The target is thiamine-phosphate synthase from Chloroflexota: MNNLLLDTNGVCLVTDESYLTDMNFYNKIDMAVKAGLDIVQVRSKSASTIQLYELAHKIRILFPSIKLIINNNIEVALAVNAEAIQLSESSMSPEAVRFKIENRLYIGKSVHSLDAAINAEKSGVDYLIVGTIFPSNSHPGFTASGVDLIKNITSSVSIPVLGIGGITHKNSDSVINNGAFGVAVIGEILHANDVYQATKTLIDNVQYCKAHNK

The starting design is a 72-residue minibinder: MRPIQSESQAAHMRRYLQDALDTDDFELDGEVLSPEEIEKQKAAFKAIVRQAIKNLDEDDNVISDEELARLQ

This is the structural model for those sequences.
Amino acid sequence: MNNLLLDTNGVCLVTDESYLTDMNFYNKIDMAVKAGLDIVQVRSKSASTIQLYELAHKIRILFPSIKLIINNNIEVALAVNAEAIQLSESSMSPEAVRFKIENRLYIGKSVHSLDAAINAEKSGVDYLIVGTIFPSNSHPGFTASGVDLIKNITSSVSIPVLGIGGITHKNSDSVINNGAFGVAVIGEILHANDVYQATKTLIDNVQYCKAHNK
Amino acid sequence: MRPIQSESQAAHMRRYLQDALDTDDFELDGEVLSPEEIEKQKAAFKAIVRQAIKNLDEDDNVISDEELARLQ
Repeated sequence: MNNLLLDTNGVCLVTDESYLTDMNFYNKIDMAVKAGLDIVQVRSKSASTIQLYELAHKIRILFPSIKLIINNNIEVALAVNAEAIQLSESSMSPEAVRFKIENRLYIGKSVHSLDAAINAEKSGVDYLIVGTIFPSNSHPGFTASGVDLIKNITSSVSIPVLGIGGITHKNSDSVINNGAFGVAVIGEILHANDVYQATKTLIDNVQYCKAHNK
Repeated sequence: MRPIQSESQAAHMRRYLQDALDTDDFELDGEVLSPEEIEKQKAAFKAIVRQAIKNLDEDDNVISDEELARLQ
């Protein structure tokens, strides 16, 4: 049927812990939405289920038109009428999630290798988030996989792929040109000096690449 | 847009959510809590599950099993 990502601008905001300390957190999301952001993944490593629900619910209420992905938590995703659940390597398997919720939610999987991507597609997930693509200042010891990982995965699977990790307006073109449908970002939007302009630039770059490249 | 569901699929998911309401197996989020805080967390979780059931029951993307079979 329809795939979650195909109706989006190809830029997904992933939340971080800054909603706990940044008084402008929701205003930043508002500016991003005004710039054309249409999909958000609610993720918080520190949140309890209740805290995750409160964050997701507030985003749902303030921005009712966006597509909402909930990281890991089925009950929260259902309680906020999210469109999708995002699974990591430590999450419940895609098969176990599908057994509980049937087709009620799209299922995304975070993968870091070609073999994991192929196995996730076989498990019936609807899309992939592939990382870490570029070096991140938050984790200076982490090895970035580079865009060759995107190319190898998108050549081997038929489901849409977002790249994540170290992606900015300066390198997003290389992610798209290697076969990604789009990108997922955290700090390029949430920590930008001008959230509206950063979001608009990123969307315009992604859309330009999709329209003008193979 | 969420995928289309049949009546059987919705009933299956509703049973899963109802089982979550009925269970005493509440996993604490990494902290040792007082009995008072445990009960508060259980009540809050069950409120989340009740909201999920309400959303499922109000979902207009549910069709008959026969209609779903024709679309596939």

The site is largely helical. Target Thr49, Ile50 and Tyr53 form one end, Glu75, Leu78 and Ala79 the middle, and the stretch from Phe99 to Tyr106 the other end. The binder covers it with its first two helices and neighbouring loops. All structures and outcomes here are computed, not measured.

## Arg2Ser

Binder Arg2, in the N-terminal loop, lies against target Glu83 and Arg104, despite sharing the latter's charge. With serine, predicted affinity comes out far behind the starting design, which remains the incumbent. The variant has no reliable pose, so the cause is uncertain, but the long side chain may help tether the loop near target Glu83.

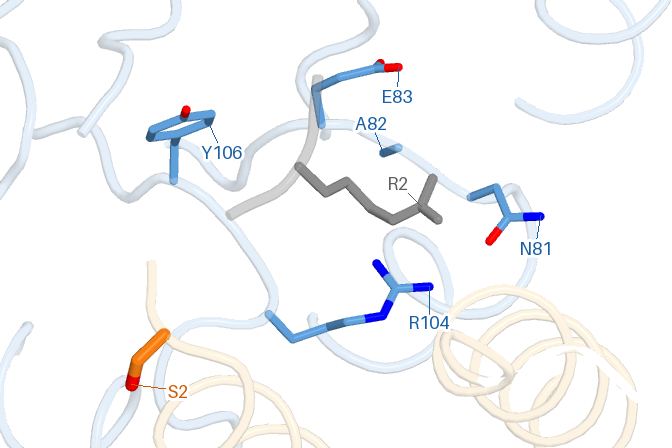
Arg2Ser laid onto the earlier pose, with the old side chain gray, the new one orange, and target residues including Glu83 and Arg104 blue. Here and below, any dashes link polar atoms that lie close in one sampled model; a bond that most other predictions lack is treated as absent in the text.

## Gln5Ile and Met13Ile

Binder Gln5, in the same loop, touches target Asn103 and Arg104 and hydrogen-bonds to the Asn103 backbone. Met13, on binder helix 1, meets target Leu78, Ile101 and Arg104. The pair is predicted to be strongly favorable, and this variant becomes the incumbent.

Ile5 keeps both neighbours without the hydrogen bond, while Ile13 trades target Leu78 for Glu102. Branched hydrocarbons may fit the nonpolar portions of these side chains well, though this variant cannot apportion the credit.

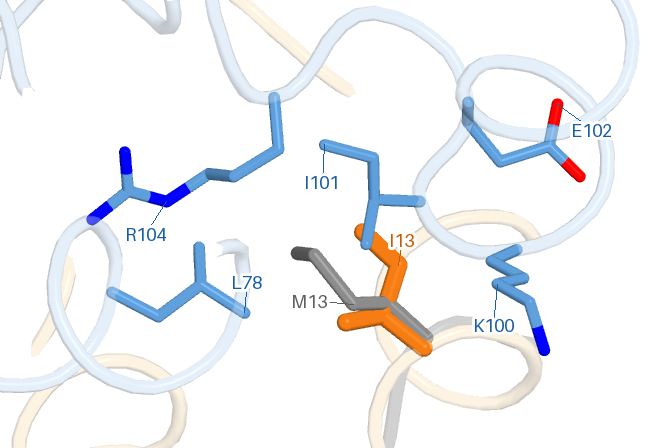
Met13Ile beside target Leu78, Ile101, Glu102 and Arg104.

## Pro3Asn

Binder Pro3 rests along target residues Asn103 to Tyr106. With asparagine, modelled binding holds steady, and the incumbent keeps proline. Asn3 makes a backbone hydrogen bond with target Asn103 and another hydrogen bond to Arg104, while binder Arg2 moves from target Glu83 toward Arg98 and Asn103. The polar contacts may roughly repay the lost packing.

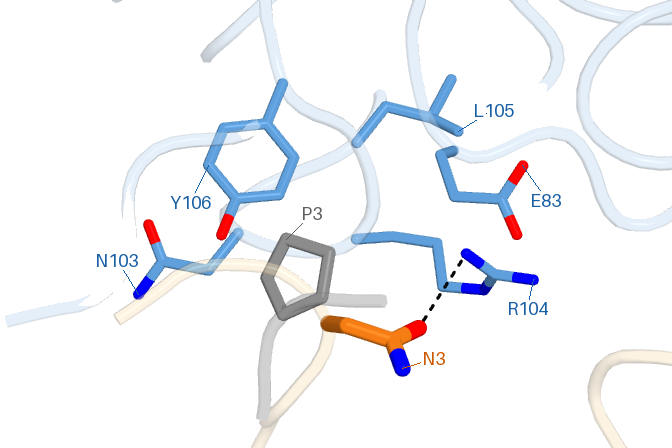
Pro3Asn beside target Asn103, Arg104, Leu105 and Tyr106.

## Phe45Tyr

Phe45, on binder helix 2, contacts target Thr49 and Glu75. The tyrosine variant comes out even in predicted affinity and is not retained. Its ring meets the same residues, and the hydroxyl apparently adds little.

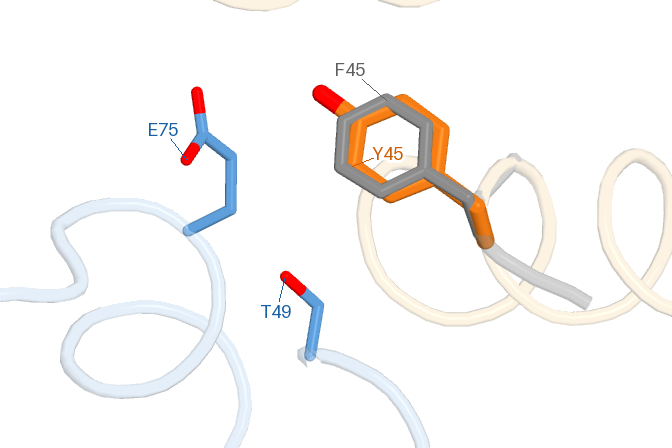
Phe45Tyr beside target Thr49 and Glu75.

## Gln41Ile and Asp59Pro

Binder Gln41 touches target Ile50 from helix 2, and Asp59, in the following loop, forms a salt bridge with target Arg104. Together the substitutions are computed to be strongly unfavorable, so the incumbent stands. Neither new residue holds a stable contact, and the pose shifts. Losing the bridge, constraining the loop with proline or adding a branched residue to the helix could each contribute.

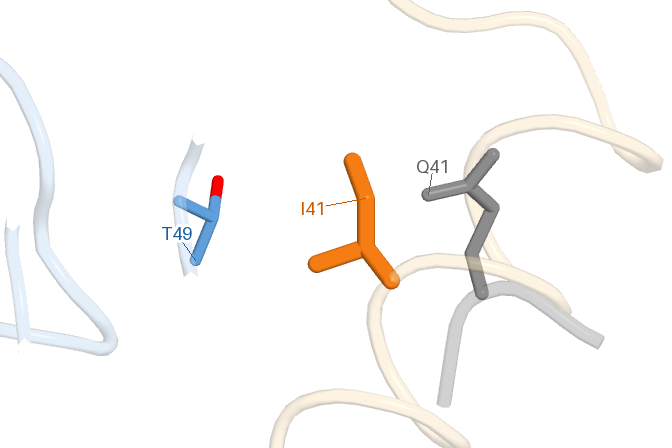
Gln41Ile near target Thr49, with the old binder laid onto the new pose.

## Ile5Asn and Ala52Val

Binder Ile5 leans on target Asn103 and Arg104, while Ala52, on binder helix 2, sits against target Leu78 and Ala79. Predicted binding deteriorates sharply, and neither change is kept. In a shifted pose, Asn5 has no lasting contact and Val52 retains only target Ala79. The loop may miss its hydrophobic contact, valine may be too bulky, or both.

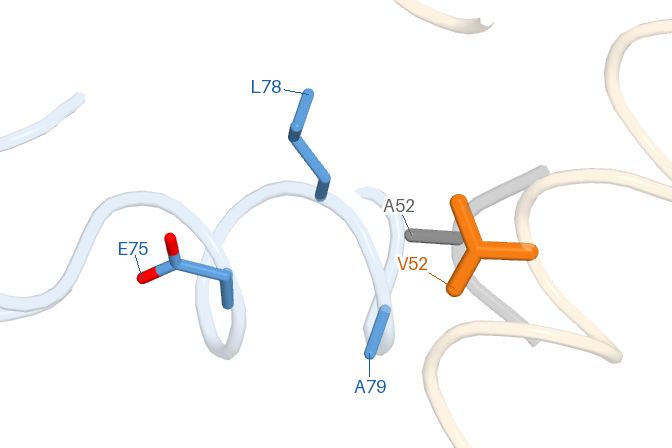
Ala52Val beside target Glu75, Leu78 and Ala79.

## Ala69Glu

Ala69, on binder helix 3, makes no consistent contact with the target. Expected affinity with glutamate is level with the incumbent, which stays. Glu69 finds no target partner either, which probably explains the indifference.

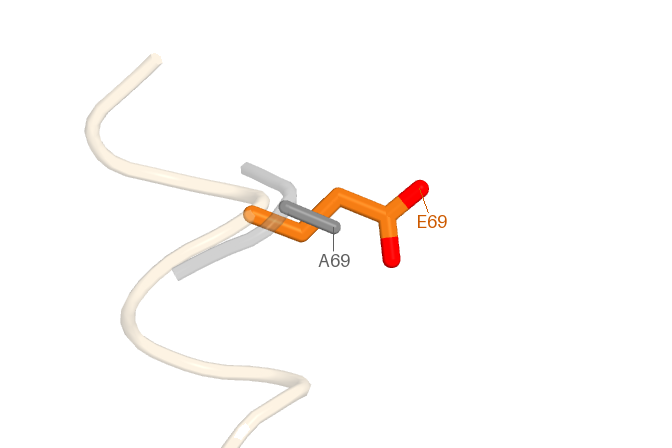
Ala69Glu, with no target residue near enough to draw.

## Ile13Met

This substitution restores the binder's original methionine, replacing an isoleucine that touches target Ile101, Glu102 and Arg104. The prediction is unfavorable, and Ile13 stays. Methionine regains target Leu78 and gives up Glu102. Because binder Ile5 is unchanged, the comparison shows that Ile13 contributes in its own right, perhaps because its compact, less flexible side chain fits this surface better.

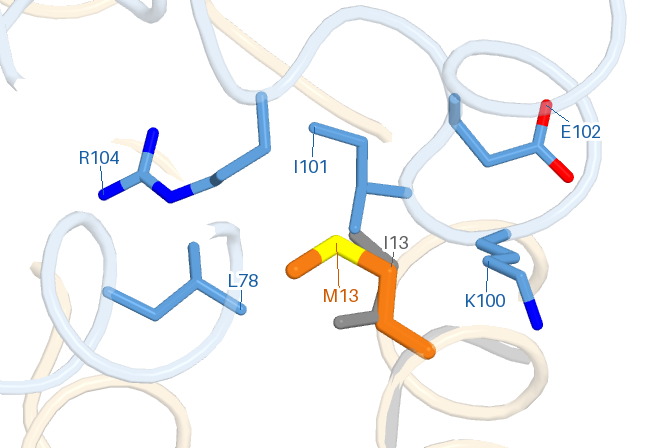
Ile13Met beside target Leu78, Ile101, Glu102 and Arg104.

## Phe45Thr

Threonine replaces the binder ring that lies against target Thr49 and Glu75. Modelled binding is essentially unchanged, and the incumbent keeps phenylalanine. Thr45 makes no persistent contact, but binder Ile48 picks up target Val76 and binder Val49 settles against target Glu75. The ring seems dispensable, possibly because its neighbours compensate.

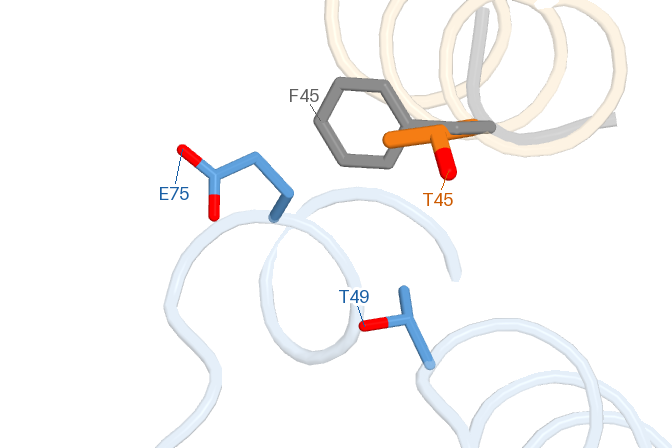
Phe45Thr beside target Thr49 and Glu75.

## Ala52Leu and Asp59Glu

Two binder side chains lengthen: Ala52, facing target Leu78 and Ala79, and Asp59, paired with target Arg104. Predicted affinity falls far behind the incumbent, and the variant is set aside.

Both new residues keep their partners, salt bridge included. Elsewhere hydrogen bonds form to target Ser48 and Thr49, but binder Ile48 loses target Ile50 and Glu75, and binder Gln51 loses target Ala79. Leucine may wedge helix 2 out of its seat, although the glutamate cannot be excluded as a cause.

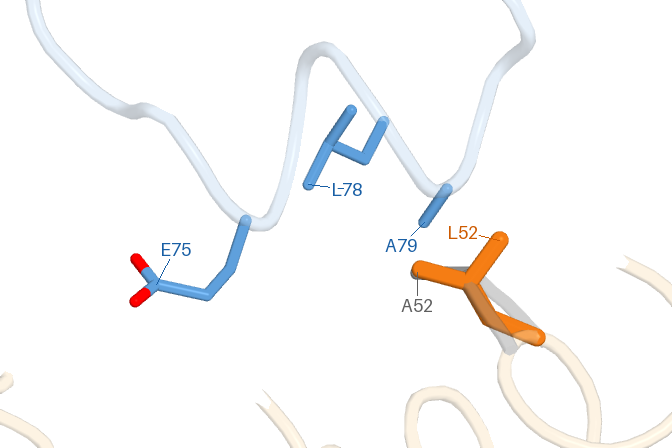
Ala52Leu beside target Glu75, Leu78 and Ala79.

## Ile48Thr

Binder Ile48 reaches from helix 2 across target Thr49, Ile50, Tyr53 and Glu75. Threonine is predicted to be unfavorable, so isoleucine remains. Thr48 touches only target Glu75 and Val76, and binder Gln41 loses target Ile50. A smaller, more polar side chain probably covers this largely hydrophobic patch less well.

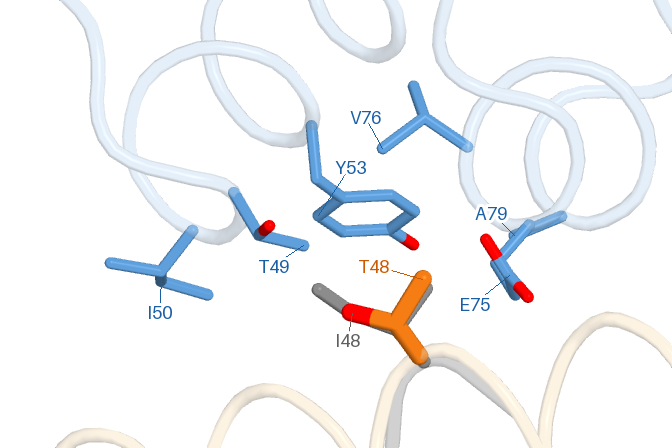
Ile48Thr among target Thr49, Ile50, Tyr53, Glu75 and Val76.

## Gln51Thr

Binder Gln51, on helix 2, rests on target Ala79. Computed binding holds steady with threonine, and the incumbent is unchanged. Thr51 makes the same contact, suggesting that glutamine's length and amide are unnecessary here.

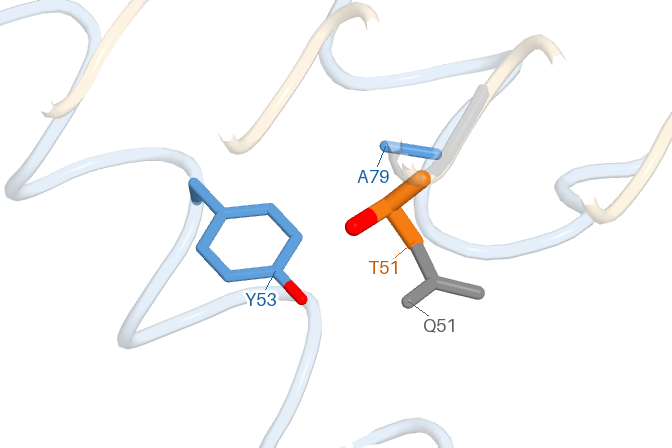
Gln51Thr beside target Tyr53 and Ala79.

## Val49Phe

Val49, on binder helix 2, only grazes target Glu75. The phenylalanine variant comes out ahead in predicted affinity and becomes the incumbent.

The ring lies against target Glu75, plausibly covering the methylene groups that valine scarcely reaches. Binder Asp29 also gains packing and a hydrogen bond with target Thr49. These gains appear to outweigh the contacts that binder Tyr16, Phe45 and Ile48 lose with target Ile101, Glu75 and Ile50, respectively.

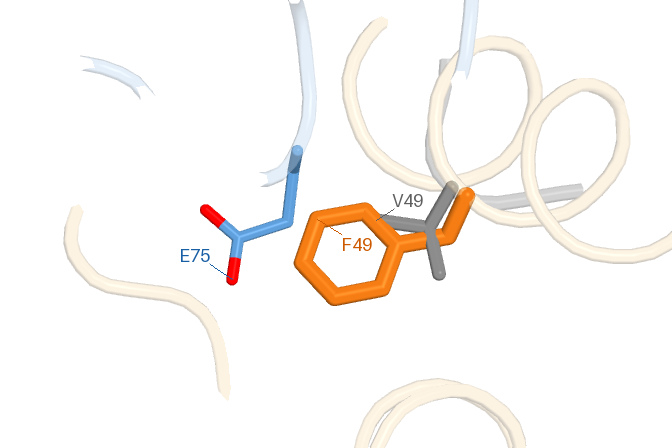
Val49Phe beside target Glu75.

## Pro3Val and Leu56Asp

Binder Pro3 lies along target Asn103 to Tyr106, while Leu56, on binder helix 2, just brushes target Arg104. The combination is strongly unfavorable in the prediction and is dropped. No dependable pose emerges, so contacts cannot explain the result. Valine may loosen the loop, or aspartate, a poor helix former, may unsettle helix 2.

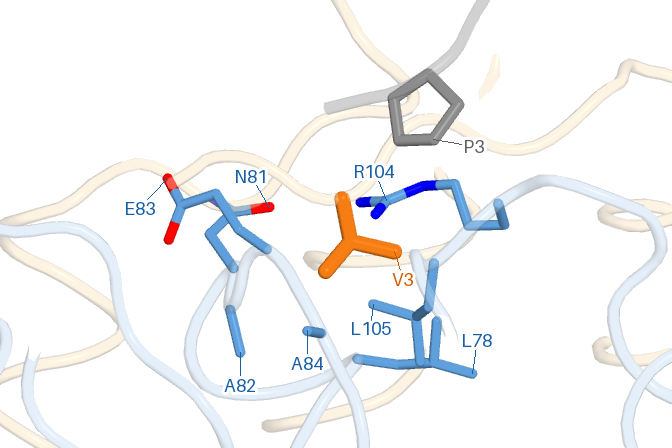
Pro3Val laid onto the earlier pose, near target Glu83, Arg104 and Leu105.

## Ile13Asp

In the incumbent, binder Ile13 nestles against target Ile101 and Arg104. With aspartate, predicted binding deteriorates severely, and isoleucine stays. The variant cannot be placed with confidence. Despite the nearby arginine, this position probably needs nonpolar packing, and a short carboxylate would be costly to strip of water.

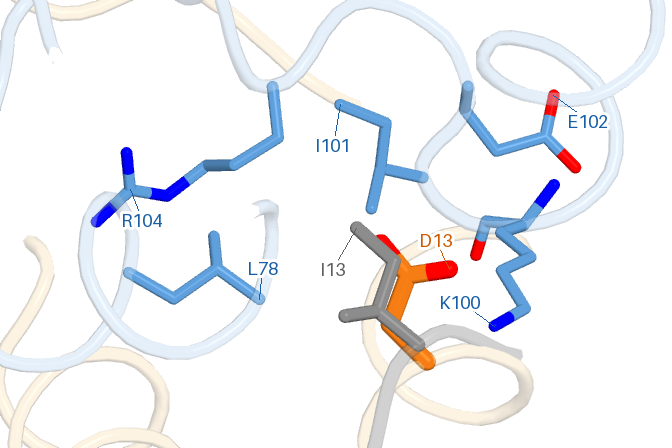
Ile13Asp laid onto the earlier pose, near target Leu78, Ile101 and Arg104.

## What the target wants

The best design carries Gln5Ile, Met13Ile and Val49Phe, and is predicted to bind far better than the start: MRPIISESQAAHIRRYLQDALDTDDFELDGEVLSPEEIEKQKAAFKAIFRQAIKNLDEDDNVISDEELARLQ

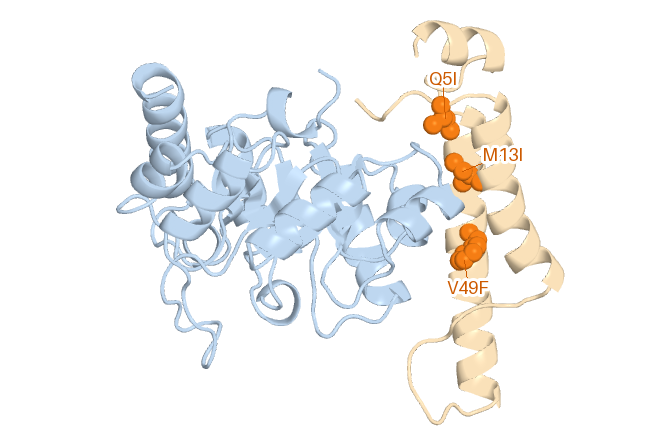
The final complex, with the target pale blue, the binder pale orange, and side chains that differ from the start as orange spheres.

The predictions favor hydrophobic side chains of suitable shape, even beside charged target residues. The clearest cases are binder Ile13 against target Ile101 and Arg104, binder Ile48 against target Tyr53 and Glu75, and binder Phe49 against target Glu75. They also favor arginine at binder position 2, beside target Glu83.

Binder Ile5, a small Ala52 and the Asp59 salt bridge belong to the preferred arrangement, though their evidence comes from paired substitutions. Hydrogen bonds from binder His12, Tyr16, Asp29 and Asn55 persist, but their importance is untested. Among the tolerated binder changes are asparagine at 3, tyrosine or threonine at 45, threonine at 51 and glutamate at 69.

The predictions argue against serine at binder position 2, threonine at 48, and methionine or especially aspartate at 13. They also counsel caution about enlarging Ala52, and about pairing Gln41Ile with Asp59Pro or Pro3Val with Leu56Asp.